Designing a nanobody against bacterial glutathione S-transferase

The target is a bacterial glutathione S-transferase: MILNDYLMSGNGYKVRLLLSMLGQPFEYVERDIMKGETRTPEYLAKINPNGKIPALVLDDGRVLAESNAILGYLAEGTNFIPHDRYERAEMMGWLFFEQYDHEPNVAVLISWYEIKGLPENADILEPMKQAGAKRALDLMEKRLSGHNWLVGEALTIADISLYAYTHRAELGKISLANYPGIRDWLARIEALPGYVPITWTP

The starting nanobody, numbered sequentially along its chain, is: QLQLVESGGGLVQAGGSMRLSCAASRNNGAFTMGWHRQAPGKQRELVAKIDFGKTDYADSVKGRFTISRDNTKNTVYLQMNSLKVEDTAVYYCAAYNQYIDKDYWGQGTQVTVSS

Modelled complex:
Amino acid sequence: MILNDYLMSGNGYKVRLLLSMLGQPFEYVERDIMKGETRTPEYLAKINPNGKIPALVLDDGRVLAESNAILGYLAEGTNFIPHDRYERAEMMGWLFFEQYDHEPNVAVLISWYEIKGLPENADILEPMKQAGAKRALDLMEKRLSGHNWLVGEALTIADISLYAYTHRAELGKISLANYPGIRDWLARIEALPGYVPITWTP
Amino acid sequence: QLQLVESGGGLVQAGGSMRLSCAASRNNGAFTMGWHRQAPGKQRELVAKIDFGKTDYADSVKGRFTISRDNTKNTVYLQMNSLKVEDTAVYYCAAYNQYIDKDYWGQGTQVTVSS
């Protein structure tokens, strides 16, 4: 398997972390999104017509895009997927929450402060992103204040997915000081067998 | 497929020391690694295991055996000191990934402790 990725991206890190925990070997290929390396005619035609990372090239030559879909593919038949039908639906709900409610605020703030710089209208947009990030983290805290994991009683790909940007929230100027449930959950994940930091490649 | 290859076994006199090595074919950081042994006519038993820096030992080997792990070499070691004749067995390296619930085993290496 070949992972097309950008080391600083939380979306690619979701996939790297899961692959490490599964003990699944893969080849890492760095694509510099800041230099347009995912927007070349070759990348668009052969890897991902949406021009983004991560993109996982399978051994049969087929390609998967979308980080949360890649997690579902890799975790199929493992203990990262609940057996209970209701818990699987909750897991999927948290993946949609990650994509729609969490990442557009948390990941965007991290990207502004660490990679792209603030946009021209940051005086309007930044407070809106901070409010969105707070709403997302408040919901996570409500669940995690009394439970070890986001779904049921076990680690799932929902935890992997939301960990990726949550553990870097302070780089987006988002304080975790008021989120003890989240902080305990982060430490719990960081103590798991096969845990690797975002700087890790195979 | 994770492959495990044991080495370092052989003949040793009682009171002596020996180190077993288990080389994994790839990164094994996500695996609980362990040593098991099977003496003639007995069931295979856990000797030692290592899981994210946490070690556990059978009572019969506590204080005499030490398990360790070198992740840069994908290798697990069993240091065996103060060996006794009753430590004579085939020693097997084992790996377990809790996320896929799958075991991997080496072929085993013979340890013989003579009096």

Every structure and every verdict on binding here comes from computation, and none from measurement.

The first design, A30D in the nanobody's CDR1 loop, is predicted to bind worse than the start. A30 rests against target M21, and with aspartate there the binder has no reliable placement on the target. A charged group is costly to strip of water, and a nonpolar methionine probably offers it little in return.

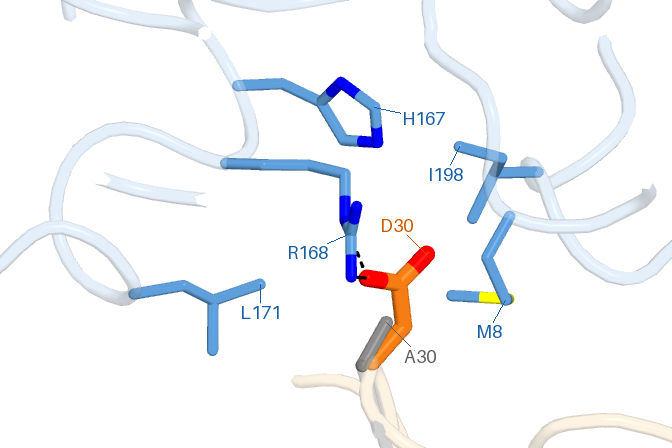
A30D with the old binder overlaid on the new pose, showing the old side chain in gray, the new one in orange, and target M8, H167, R168, L171 and I198 in blue. Only one of the repeated predictions is pictured each time, with dashes for its possible hydrogen bonds; only those that persist from model to model count as bonds in the text.

F31R, also in CDR1, gives a poorer predicted binder than the start. The ring of F31 lies against target G23, whereas the arginine variant cannot be placed with confidence. Glycine leaves its backbone exposed, and that surface may suit a flat ring better than a flexible, charged side chain.

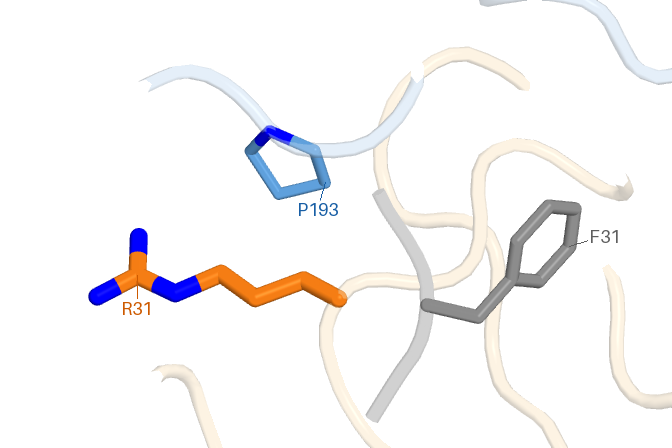
F31R near target P193, with the old binder overlaid on the new pose.

With A30Q+Q98I, the modelled interaction gets weaker, so the start remains the running best. Beforehand, A30 touches target M21, and Q98 in CDR3 hydrogen-bonds through its backbone to target N79. Afterwards, no dependable pose emerges. Glutamine may be too large for position 30, or isoleucine may disturb CDR3, but this design cannot separate the two effects.

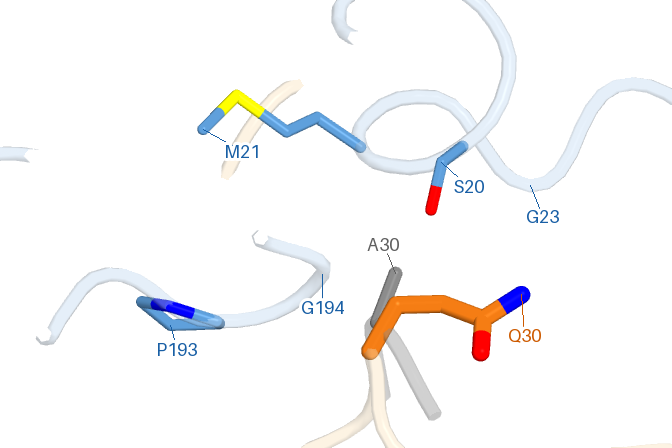
A30Q among target S20, M21, G23, P193 and G194.

G29I in CDR1 is predicted to be beneficial and becomes the running best. G29 only grazes target G194, while I29 packs against it and forms a backbone-to-backbone hydrogen bond with it. Glycine has the same backbone groups, so isoleucine plausibly helps by adding nonpolar surface and favoring a loop shape in which that bond can form.

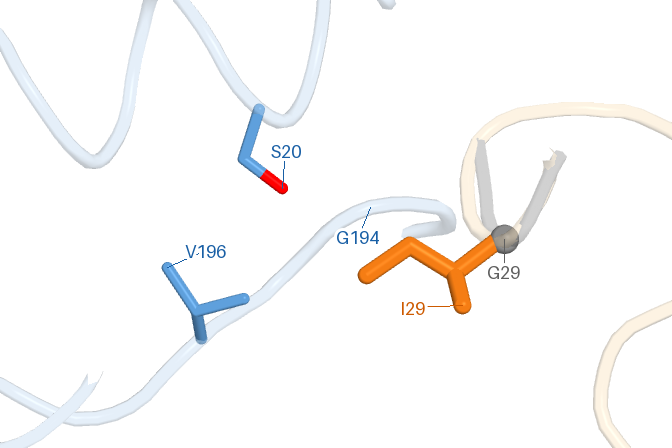
G29I beside target S20, G194 and V196.

Adding F52V in CDR2 makes the modelled interaction stronger, and this change is carried forward too. F52 contacts target A191, whereas V52 sits against target P193. The compact, branched side chain may fit the proline ring better than the bulky aromatic fits its own site. A larger hydrophobic residue does not automatically pack better.

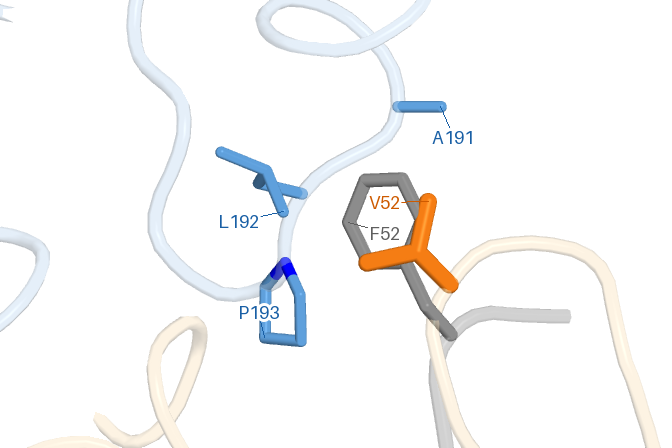
F52V with target A191, L192 and P193.

A30V is predicted to bind worse than the running best, now G29I+F52V. Valine keeps alanine's contact with target M21 and also reaches target G194, but binder Y99 stops packing against target P193. The extra bulk may shift the binder enough to disturb CDR3, so a contact gained in one loop can cost a contact in another.

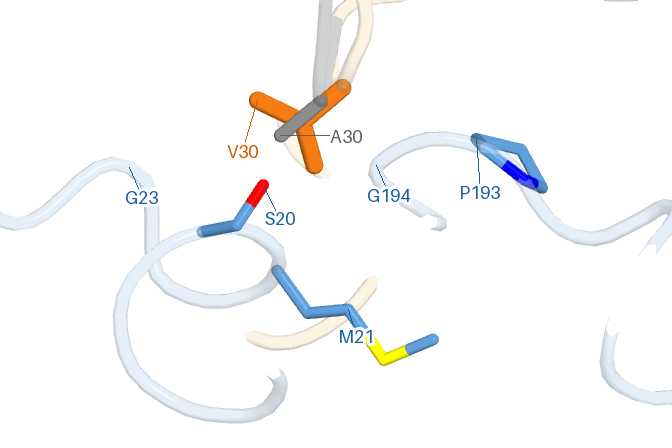
A30V surrounded by target S20, M21, G23, P193 and G194.

N97S in CDR3 is predicted to be strongly deleterious. In the running best, N97 hydrogen-bonds to the backbone of target M21 and L22, and with serine the binder's position becomes uncertain. Serine is polar too, but its shorter side chain probably cannot reproduce the reach and geometry of the amide.

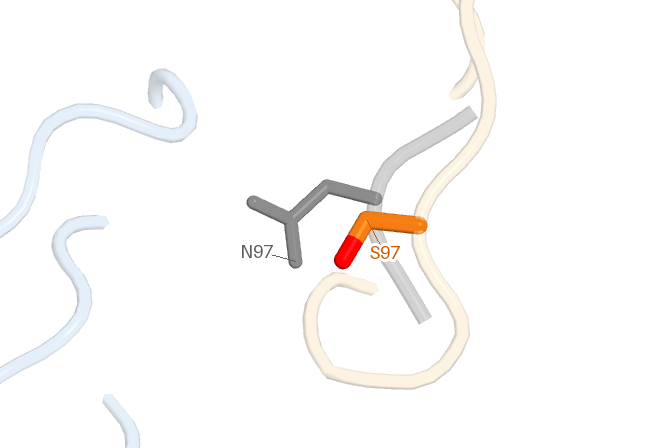
N97S with the old binder overlaid on the new pose and no target residue near enough to draw.

D101N, further along CDR3, leaves predicted binding about the same and is not kept. D101 only brushes target N79, while N101 forms a hydrogen bond to it. Such a bond may do little more than replace bonds to water, which could explain why it brings no clear gain.

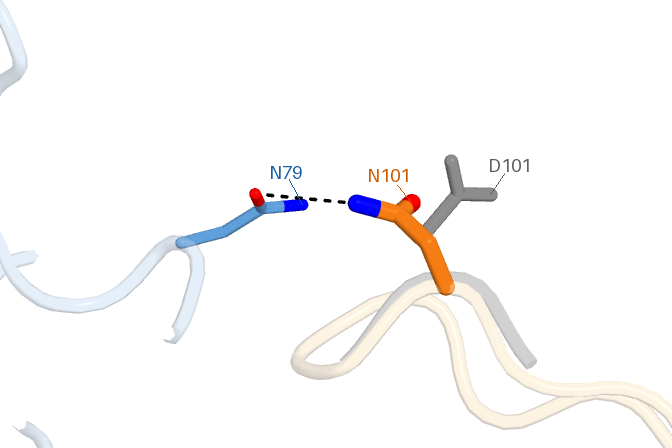
D101N next to target N79.

I100D yields a far poorer predicted binder. I100 in CDR3 leans on target T78, and the aspartate variant has no convincing pose. The change removes nonpolar surface and puts a negative charge directly beside binder D101. Either partial burial of that charge or repulsion within the loop could be responsible.

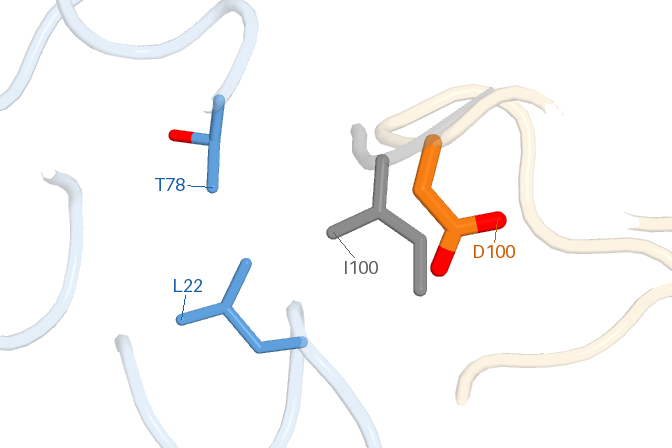
I100D with target L22 and T78.

With N97L, the modelled interaction gets much weaker. The hydrogen bonds from N97 to the backbone of target M21 and L22 give way to a complex too uncertain to interpret. Leucine is roughly the shape of asparagine but has no polar side-chain atoms, which suggests that filling the space is not enough.

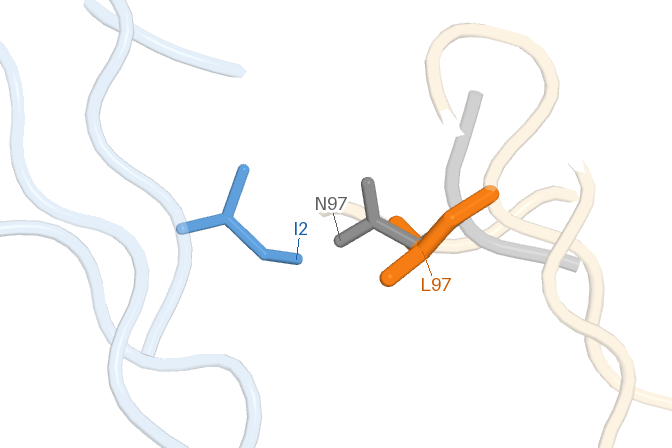
N97L near target I2, with the old binder overlaid on the new pose.

N97G is predicted to bind far worse as well. Glycine has no side chain to offer the backbone of target M21 and L22, and again no reliable arrangement appears. Taken together, serine, leucine and glycine suggest that this position needs both the length and the hydrogen-bonding ability of asparagine.

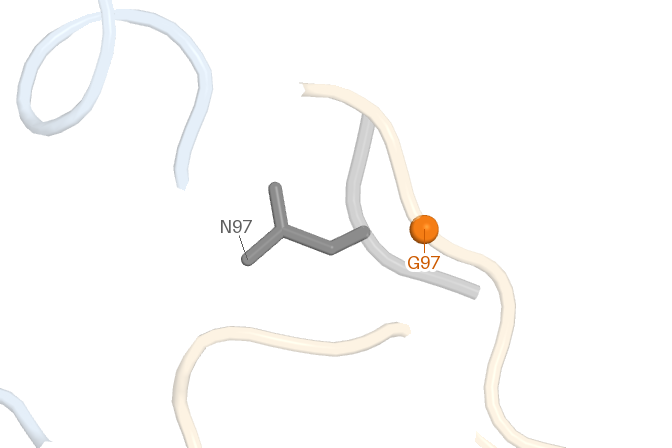
N97G with the old binder overlaid on the new pose and no target residue within drawing range.

Q98P makes the modelled interaction much weaker. Locally it looks harmless, since proline keeps the backbone hydrogen bond to target N79 and adds packing against target P193. Elsewhere, however, binder I100 moves from target T78 to L22, and binder I29 loses its backbone bond to target G194. Proline restricts backbone angles, so it probably reshapes CDR3 and alters how the whole binder sits.

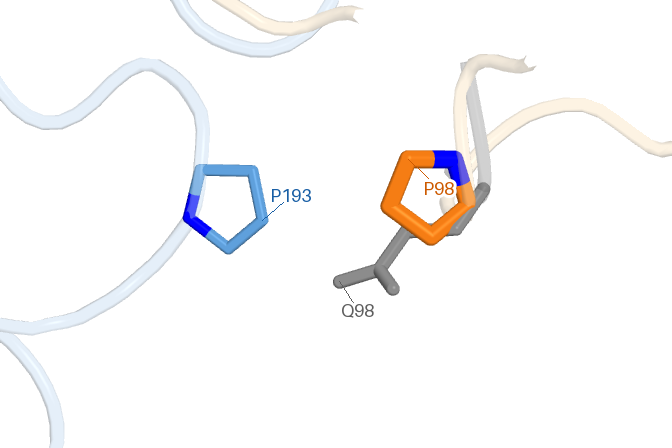
Q98P beside target P193.

Q98N+I100V is predicted to be deleterious, leaving G29I+F52V as the running best. Each side chain becomes one carbon smaller, yet N98 retains the backbone bond to target N79 and V100 still meets target T78. The contacts do not explain the decline, and neither change can be blamed alone.

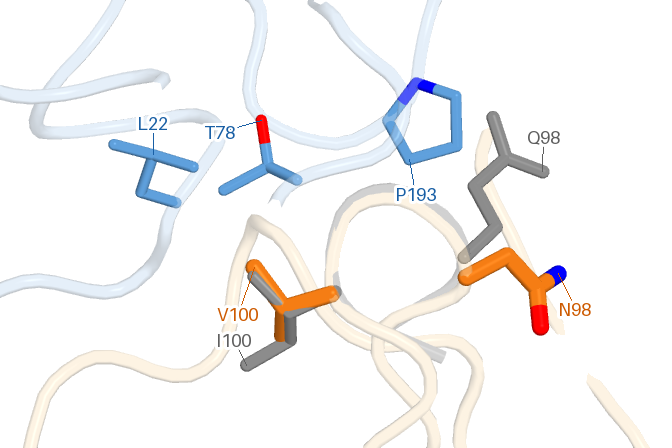
Q98N+I100V with target L22, T78 and P193.

D51I+I100T gives a better predicted binder and becomes the running best. In CDR2, D51 hardly reaches target P193, whereas I51 packs against it, and binder Q98 gains a contact with the same proline. Meanwhile, T100 only skims target L22 and T78, giving up the closer contact of I100 with T78. Replacing a charge with nonpolar surface at P193 may outweigh that loss, but neither change is tested alone, so the credit belongs to the pair.

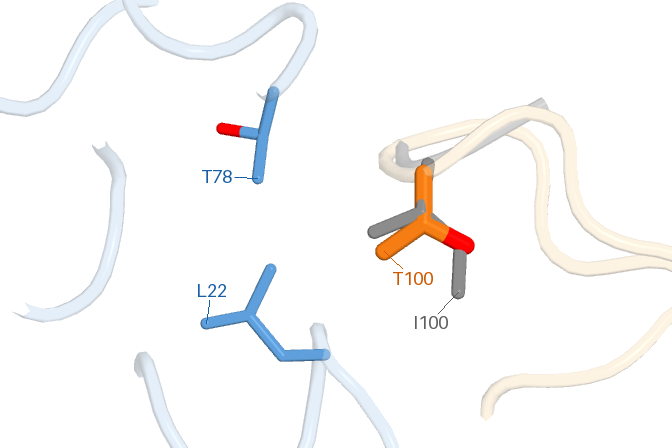
I100T alongside target L22 and T78.

D101N, made on this new background, is predicted to be neutral and is not carried forward. Here D101 already hydrogen-bonds to target N79, and N101 does the same. Both side chains can accept a hydrogen bond, so the charge itself appears to matter little.

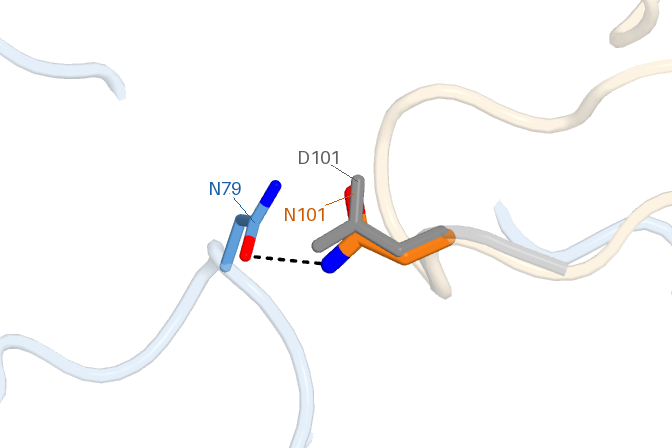
D101N and target N79.

The overall best design is G29I+D51I+F52V+I100T. It is predicted to bind far better than the start, although its modelled interface is only moderately confident.

Its sequence is: QLQLVESGGGLVQAGGSMRLSCAASRNNIAFTMGWHRQAPGKQRELVAKIIVGKTDYADSVKGRFTISRDNTKNTVYLQMNSLKVEDTAVYYCAAYNQYTDKDYWGQGTQVTVSS

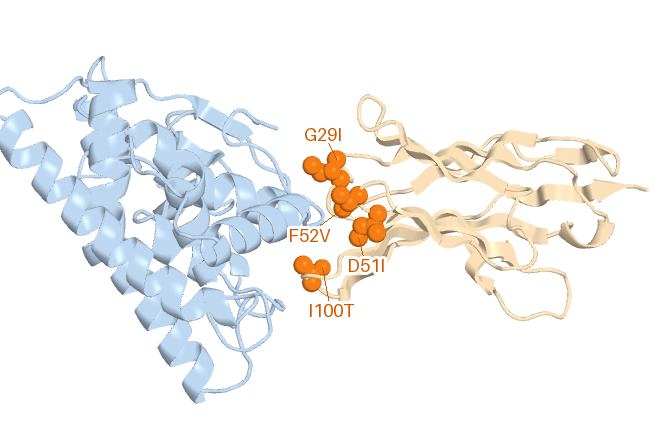
The whole final complex, with the target in pale blue, the binder in pale orange and the side chains that differ from the start as orange spheres.

Against this target, the predictions favor hydrogen bonds to exposed backbone combined with close nonpolar packing. In CDR3, they favor asparagine at 97, bonded to the backbone of target M21 and L22. Binder Y99 lies against target M21, F80, L155 and P193 and bonds to the backbone of N79 and P193, while binder R26 bonds to the backbone of target G23 and rests on P25. Neither Y99 nor R26 is varied, so their importance is inferred from contacts alone.

In CDR1, the favored side chains are isoleucine at 29 against target G194, a small alanine at 30 against target M21, and phenylalanine at 31 over target G23. Around target P193, they are branched aliphatic residues at binder positions 51 and 52, with glutamine retained at 98. Position 100 accommodates threonine, at least together with I51, and position 101 takes either aspartate or asparagine facing target N79. The predictions argue against replacing N97, enlarging A30, placing proline at 98, or introducing arginine at 31 or aspartate at 100.